# A helical minibinder against a Bacteroidales protein

The starting design was an 89-residue minibinder that laid its second and third helices across the strands and adjoining loops of its target, a conserved domain protein from Bacteroidales.

Target sequence: MLDFSNTMNNHHFALNDVELRILQPVFLEFHAKTGLSIDEYGDTRLIPQNLELLINLANDYIKTLDKQSMKIVIEFIKNLRPMIIDKNTIWVSGD

Starting binder: MSKEEQRRILLEARAQIREGIRTGEISEADAGRAHRGQKRVMRSLGMPEATVHAFIMNFPRHVDAGDLSVAFLRELEAIANALLRRVDA

Structure prediction before any mutation:
């Protein structure tokens, strides 16, 4: 399970193992572009520009998906967008 | 997750926290590892998500404040002890 937390507005959501598997290509492309790892084995801080990139990568990824997987990625974007707050980092915590 | 694995994770987390208390310092990586272990066990025990969320949020607040103090580590140790009591009950 992977937890996304913003302490400024107390926003939190989690990704289960199924959601993580579906989103893995987005996180791999994110890593290729930034060097940052989003995975179950540690903690990562993300700045607003990182979140904007994740949303852009996720929007491009949707174009390749079936309807069930598309809904998962849409929900991820929906949960992530309110976390984009200027000069604020979010915490991504694995198991 | 078995009770045996729950106990192992908590004992490892508590040992790391206690070392930080003894020396007066802990790295963010080591504190993070202990915190994630406790989070995993909380969920495995079926604790309410509101309780888990409060625990999740507490760690980055302390990190962002630059406050991995002995006082904070004592709070984490108390949580580890409470979780161990629940596992062993």
């Amino acid at each position: 399970m992977l937890d996304f937390s913003n302490t400024m507005n107390n926003h939190h959501f989690a990704l289960n193992d199924v959601e993580l598997r579906i989103l893995q290509p987005v996180f791999l492309e994110f890593h290729a572009k930034t060097g940052l790892s989003i995975d179950e084995y540690g903690d990562t801080r993300l700045i607003p520009q990182n979140l904007e990139l994740l949303i852009n990568l996720a929007n491009d990824y949707i174009k390749t998906l079936d309807k069930q997987s598309m809904k998962i990625v849409i929900e991820f974007i929906k949960n992530l967008r309110p976390m984009i707050i200027d000069k604020n980092t979010i915490w991504v915590s694995g198991d | 997750m078995s009770k045996e694995e729950q106990r192992r994770i908590l004992l490892e987390a508590r040992a790391q926290i206690r070392e930080g208390i003894r020396t007066g310092e802990i790295s963010e990586a080591d504190a993070g590892r202990a915190h994630r272990g406790q989070k995993r066990v909380m969920r495995s025990l079926g604790m309410p998500e509101a309780t888990v969320h409060a625990f999740i949020m507490n760690f980055p607040r302390h990190v962002d404040a630059g406050d991995l103090s002995v006082a904070f580590l004592r709070e984490l140790e108390a949580i580890a002890n409470a979780l161990l009591r629940r596992v062993d009950a």

All structures and effects on binding described here were computed from modelled interfaces, not measured.

Binder helix 2 supplied charged side chains. Its Arg36 formed a salt bridge with target Asp43, Lys39 and Arg43 paired with target Asp3, and Glu28 paired with target Arg45. On helix 3, Ile56 and Met57 rested against the target's strands, while Phe59 and Pro60 met target Trp91. Each new design was made from, and compared with, the best one so far, called the template.

## Helix 2 and the target's aspartates

The first design, R43E, ranked far worse. Binder Arg43 had lain against target Met1 and paired with Asp3. Glutamate probably turned that attraction into repulsion, and the binder could no longer be placed reliably.

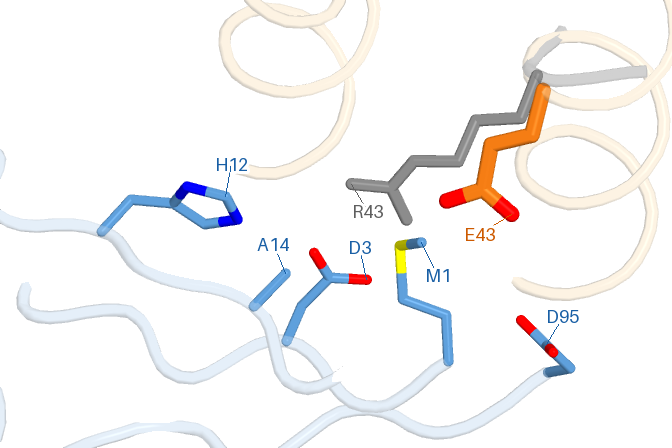
R43E is laid onto the template's pose, with the old side chain gray, the new one orange and target residues, including Met1 and Asp3, blue. Each close-up shows one of several predicted models, with close polar atoms joined by dashes; the text goes by what most predictions agree on, which may be fewer bonds.

With R36E+V63S, predicted affinity fell sharply, and no dependable binding arrangement emerged. Glutamate replaced the arginine paired with target Asp43, while serine replaced a helix 3 valine that only grazed target Arg45 and Trp91. The charge reversal seems the likelier cause, although it was not isolated.

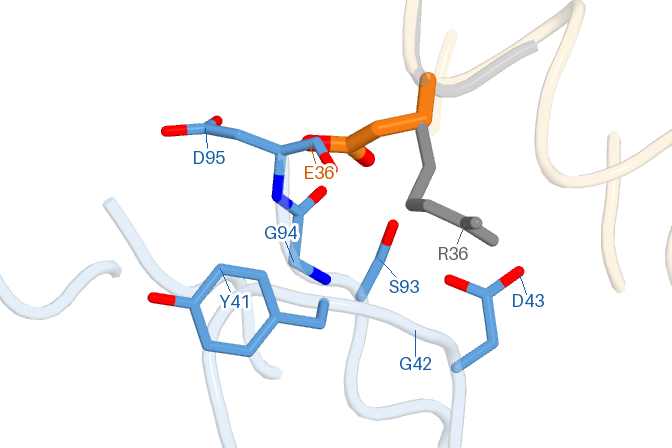
R36E is overlaid on the template's pose near target Gly42, Asp43, Gly94 and Asp95.

## Around target Trp91 and Asp43

G32A+P60F ranked better and became the template. Binder Ala32, like the glycine before it, only brushed target Asp43. On helix 3, Pro60 had touched target Thr7 and Trp91, whereas Phe60 lay against Trp91 and Ser93. Binder Asp64 gained hydrogen bonds to target Thr7 and Trp91, and Met57 reached target Asn6. In exchange, binder Glu28, Ile56 and Phe59 lost their respective contacts with target Arg45, His12 and Trp91.

An aromatic ring may suit the surface beside the tryptophan, and replacing glycine or proline generally steadies a helix, so either mutation could have helped.

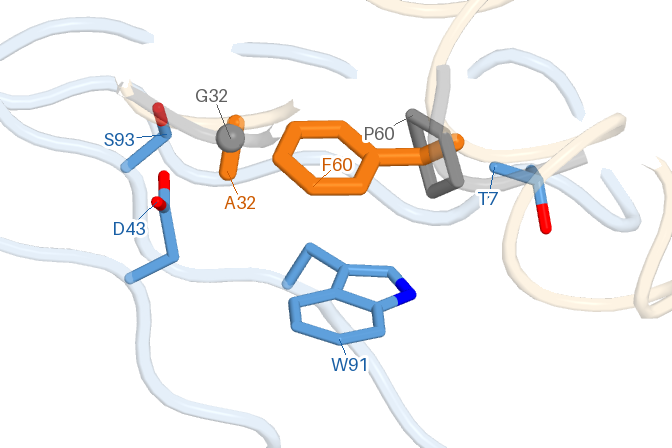
P60F and G32A are shown with target Thr7, Asp43, Trp91 and Ser93.

R36Q had a strongly negative predicted effect. Binder Gln36 hydrogen-bonded to target Asp43 and still touched Gly94, but gave up the salt bridge and the contacts with Gly42 and Asp95. Binder Phe60 gained contact with target Asp43, yet a shorter, neutral side chain at position 36 apparently served this acidic patch poorly.

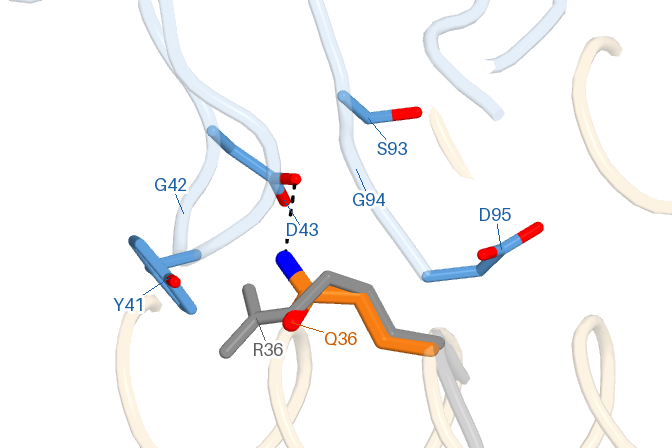
R36Q is shown beside target Gly42, Asp43, Gly94 and Asp95.

## Target His12 and binder helix 1

Predicted affinity rose with H53R, which was carried forward. On helix 3, His53 had both leaned against target His12 and hydrogen-bonded to it. Arg53 kept only the packing, so the contacts do not explain the gain.

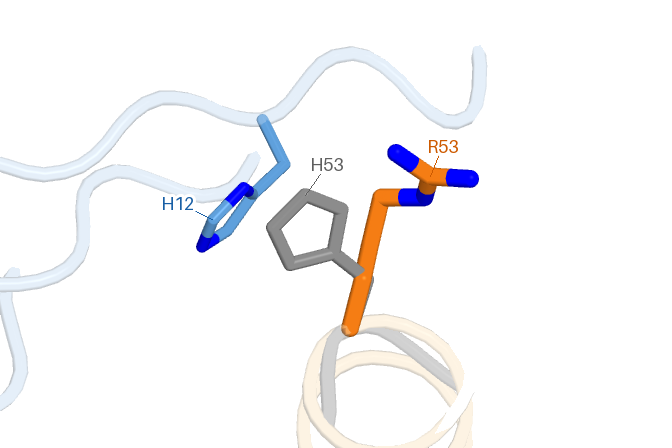
H53R is shown next to target His12.

K3R+Q16L ranked about the same, leaving the template in place. Neither helix 1 position made lasting contact with the target, before or after. A salt bridge appeared between binder Asp64 and target Arg45, without evident benefit.

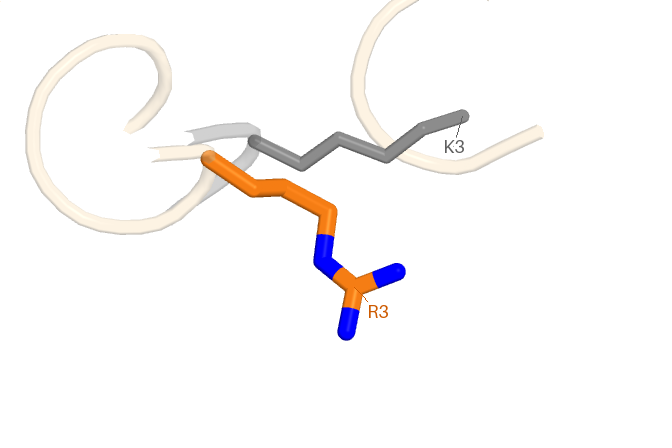
K3R is shown, with no target residue near enough to draw.

## The facing surfaces of helices 2 and 3

A32N+R36H+R43K+F60V was expected to reduce affinity greatly, and its position on the target was uncertain. It replaced the binder arginines paired with target Asp43 and Asp3, removed the ring beside target Trp91, and enlarged the peripheral Ala32. Lysine keeps a positive charge but histidine is mostly neutral, so both charge pairing and packing may have suffered.

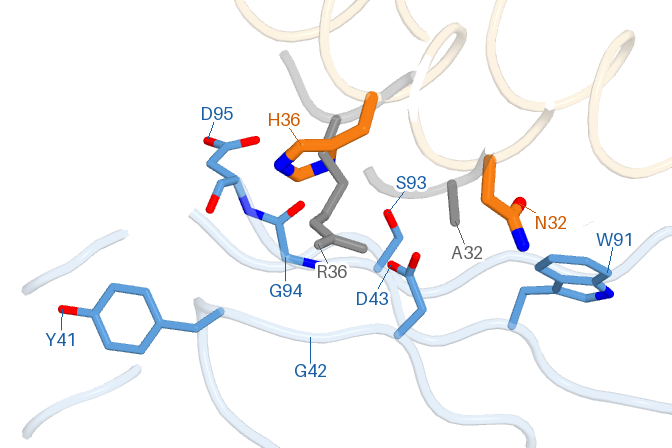
R36H and A32N are shown with target residues including Asp43, Trp91 and Asp95.

R36Y+K39Y+R43Y+V63W ranked far worse, again without a trustworthy bound structure. Tyrosines cannot replace the salt bridges from helix 2 to target Asp3 and Asp43. Tryptophan also added bulk where binder Val63 by now rested against target Trp91. Lost charge and crowding are both plausible causes.

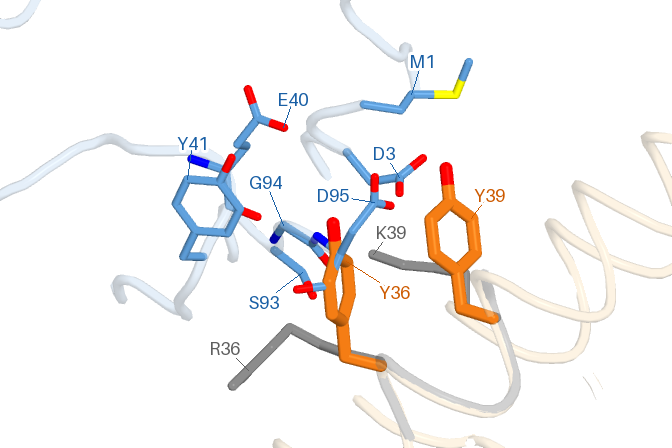
R36Y and K39Y are laid onto the template's pose near target Asp3, Ser93, Gly94 and Asp95.

## Outside the contact surface

K3R+A78S left predicted affinity essentially unchanged and was not kept. These positions, on binder helices 1 and 4, had no persistent target contact in either form, which fits a neutral result.

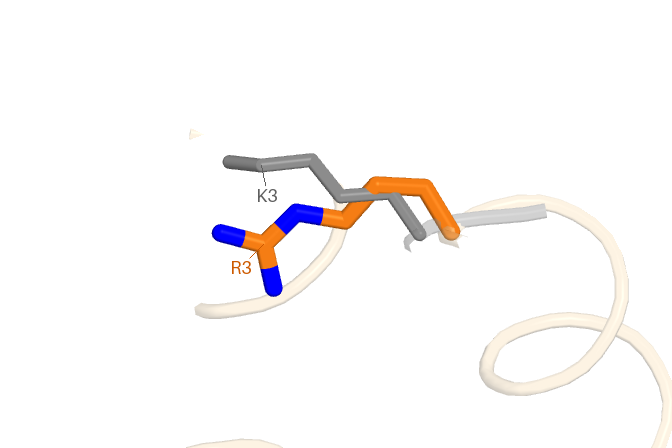
K3R appears without any target residue in drawing range.

E25T+Q38M+F59Y+A82D had a positive predicted effect and became the template. The mutations sat in a binder loop and helices 2, 3 and 4, respectively, and none of the old or new residues consistently touched the target. Binder Arg36 lost its packing against target Asp43 but kept the salt bridge. These contacts do not account for the gain, and no single mutation can be credited.

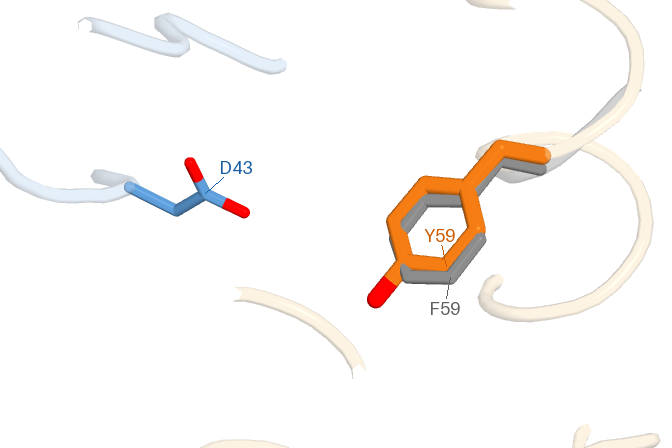
F59Y is shown with target Asp43.

## Along the target's strands and terminal loop

I56L ranked level with the template and was set aside. On helix 3, Ile56 had touched target Asp3 and His12, while leucine touched only Asp3. Binder Phe60 gained contact with target Asp43, and binder Glu49 came near the like-charged target Asp3. The position appears to tolerate a similarly sized hydrophobic residue.

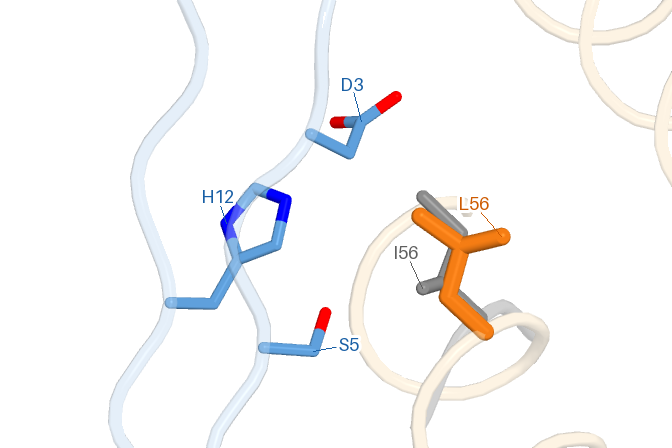
I56L is shown among target Asp3, Ser5 and His12.

R36N was expected to reduce affinity. Like glutamine, asparagine hydrogen-bonded to target Asp43 and touched Gly94. The template's arginine had offered a salt bridge and also reached target Tyr41, Gly42 and Asp95, again suggesting that charge and length matter here.

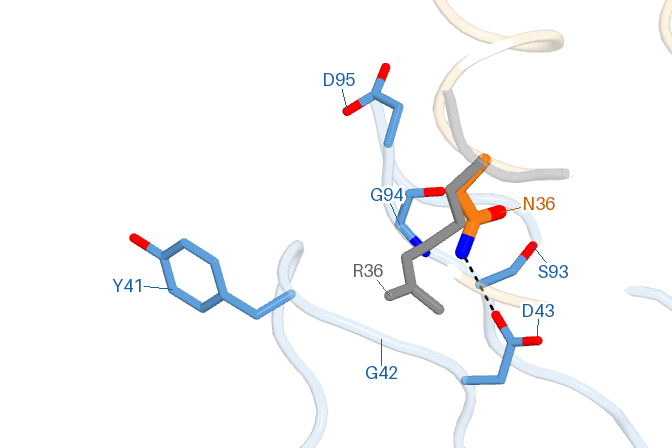
R36N is shown near target Tyr41, Gly42, Asp43, Gly94 and Asp95.

For F60V+D64A, predicted affinity fell steeply. Binder Val60 touched target Thr7 and Trp91 but no longer Ser93. Ala64 also met Trp91, but lacked aspartate's hydrogen bonds to it and to Thr7. Binder Met57 lost target Ser5, and some added packing from helix 2 did not compensate. The missing ring, the missing hydrogen bonds or both could be responsible.

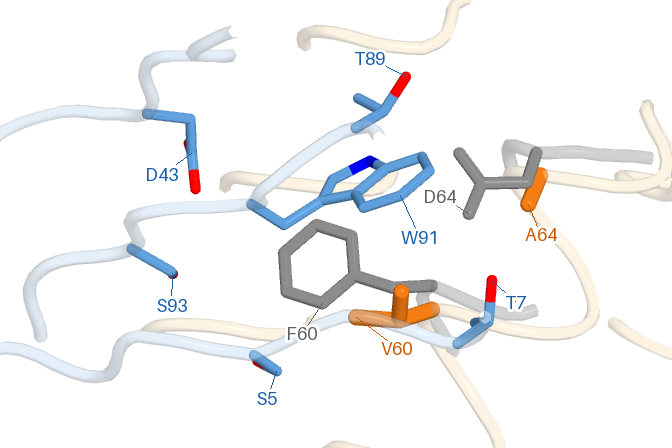
F60V and D64A are shown with target residues including Ser5, Thr7, Trp91 and Ser93.

## The charged contacts and their neighbours

R36H+I56N ranked worse. Binder His36 kept much of arginine's packing but made a hydrogen bond to target Asp43 in place of the salt bridge. Asn56 traded packing against target Asp3 and His12 for hydrogen bonds to Ser5 and Ser93. Among other shifts, binder Lys39 lost its bond to the backbone of target Ser93, while Arg43 gained a salt bridge to target Asp95. The result fits a need for positive charge at position 36, though Asn56 may have contributed.

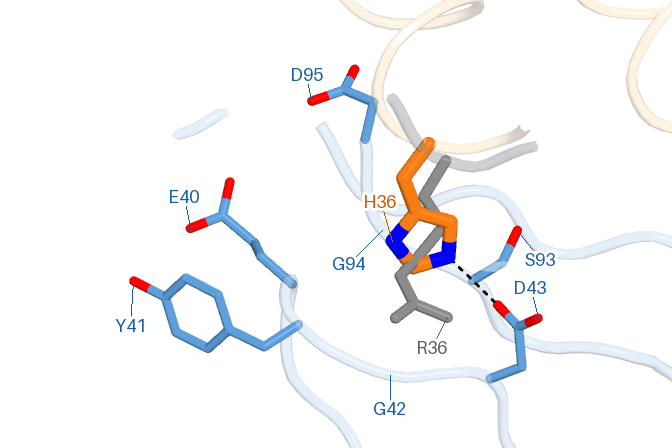
R36H is shown beside target Gly42, Asp43, Gly94 and Asp95.

The predicted effect of E28Y+R36Q was negative. Binder Glu28 had regained its salt bridge to target Arg45 in this template, whereas tyrosine found no stable partner. Gln36 again offered target Asp43 only a hydrogen bond. New contacts, including those from binder Lys39 and Arg43 to target Asp95, apparently failed to cover the losses.

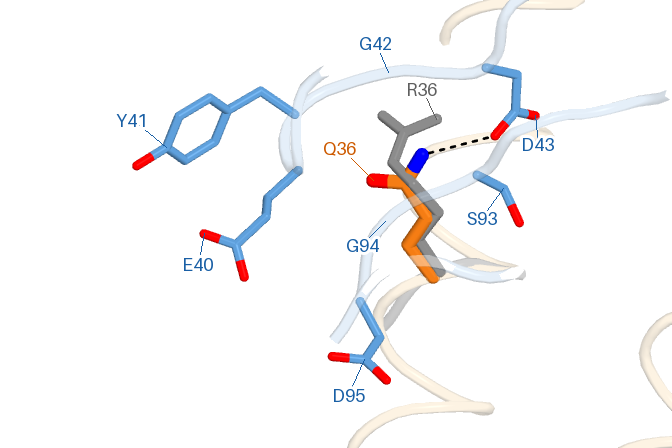
R36Q is shown with target Tyr41, Asp43, Gly94 and Asp95.

E28D+K39E+R53K+I56M ranked far worse and could not be positioned with confidence. Binder Lys39 had paired with target Asp3 and hydrogen-bonded to Ser93 and the backbone of Ser93 and Gly94. Glutamate there would be expected to repel the aspartate and could not donate those bonds. That makes K39E the main suspect, although the milder mutations facing target Arg45, His12 and Asp3 cannot be cleared.

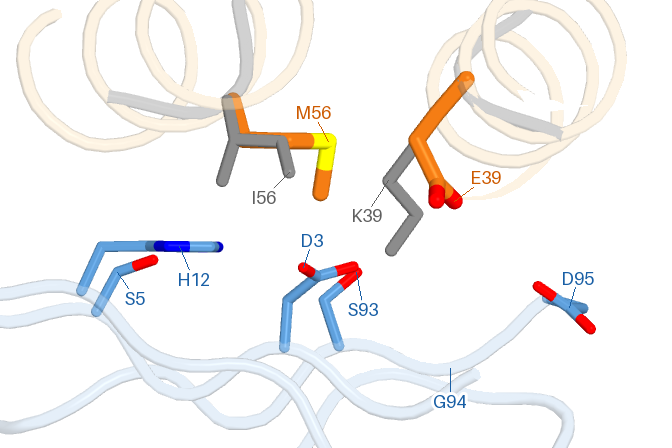
K39E and I56M are overlaid on the template's pose near target Asp3, His12, Ser93 and Gly94.

## The whole interface

The best design overall carried E25T+G32A+Q38M+H53R+F59Y+P60F+A82D. It ranked far better than the starting design, and its interface was predicted with confidence.

Final binder: MSKEEQRRILLEARAQIREGIRTGTISEADAARAHRGMKRVMRSLGMPEATVRAFIMNYFRHVDAGDLSVAFLRELEAIANDLLRRVDA

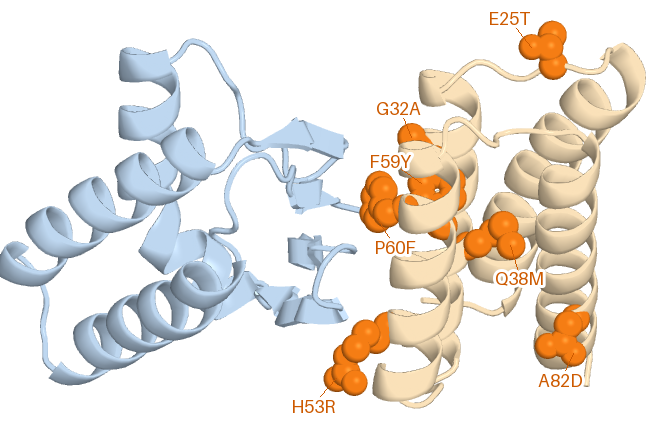
The final complex shows the target in pale blue and the binder in pale orange, with side chains that differ from the start as orange spheres.

The predictions favor long, positively charged side chains on binder helix 2: Arg36 facing target Asp43 and the nearby loops, and Lys39 and Arg43 facing target Asp3. Single mutations support this at positions 36 and 43, while the case for Lys39 rests on its contacts and on combined mutations. Binder Glu28 adds a complementary charge opposite target Arg45.

On helix 3, they favor aromatic Phe60 together with hydrogen-bonding Asp64 around target Trp91, and arginine over histidine at position 53. Hydrophobic Ile56, Met57 and Val63 complete the packing, with leucine tolerated at 56, and Arg61 hydrogen-bonds to target Asn10. The predictions argue against reversing or removing the positive charges on helix 2, settling for a hydrogen bond in place of Arg36's salt bridge, or shrinking positions 60 and 64 together.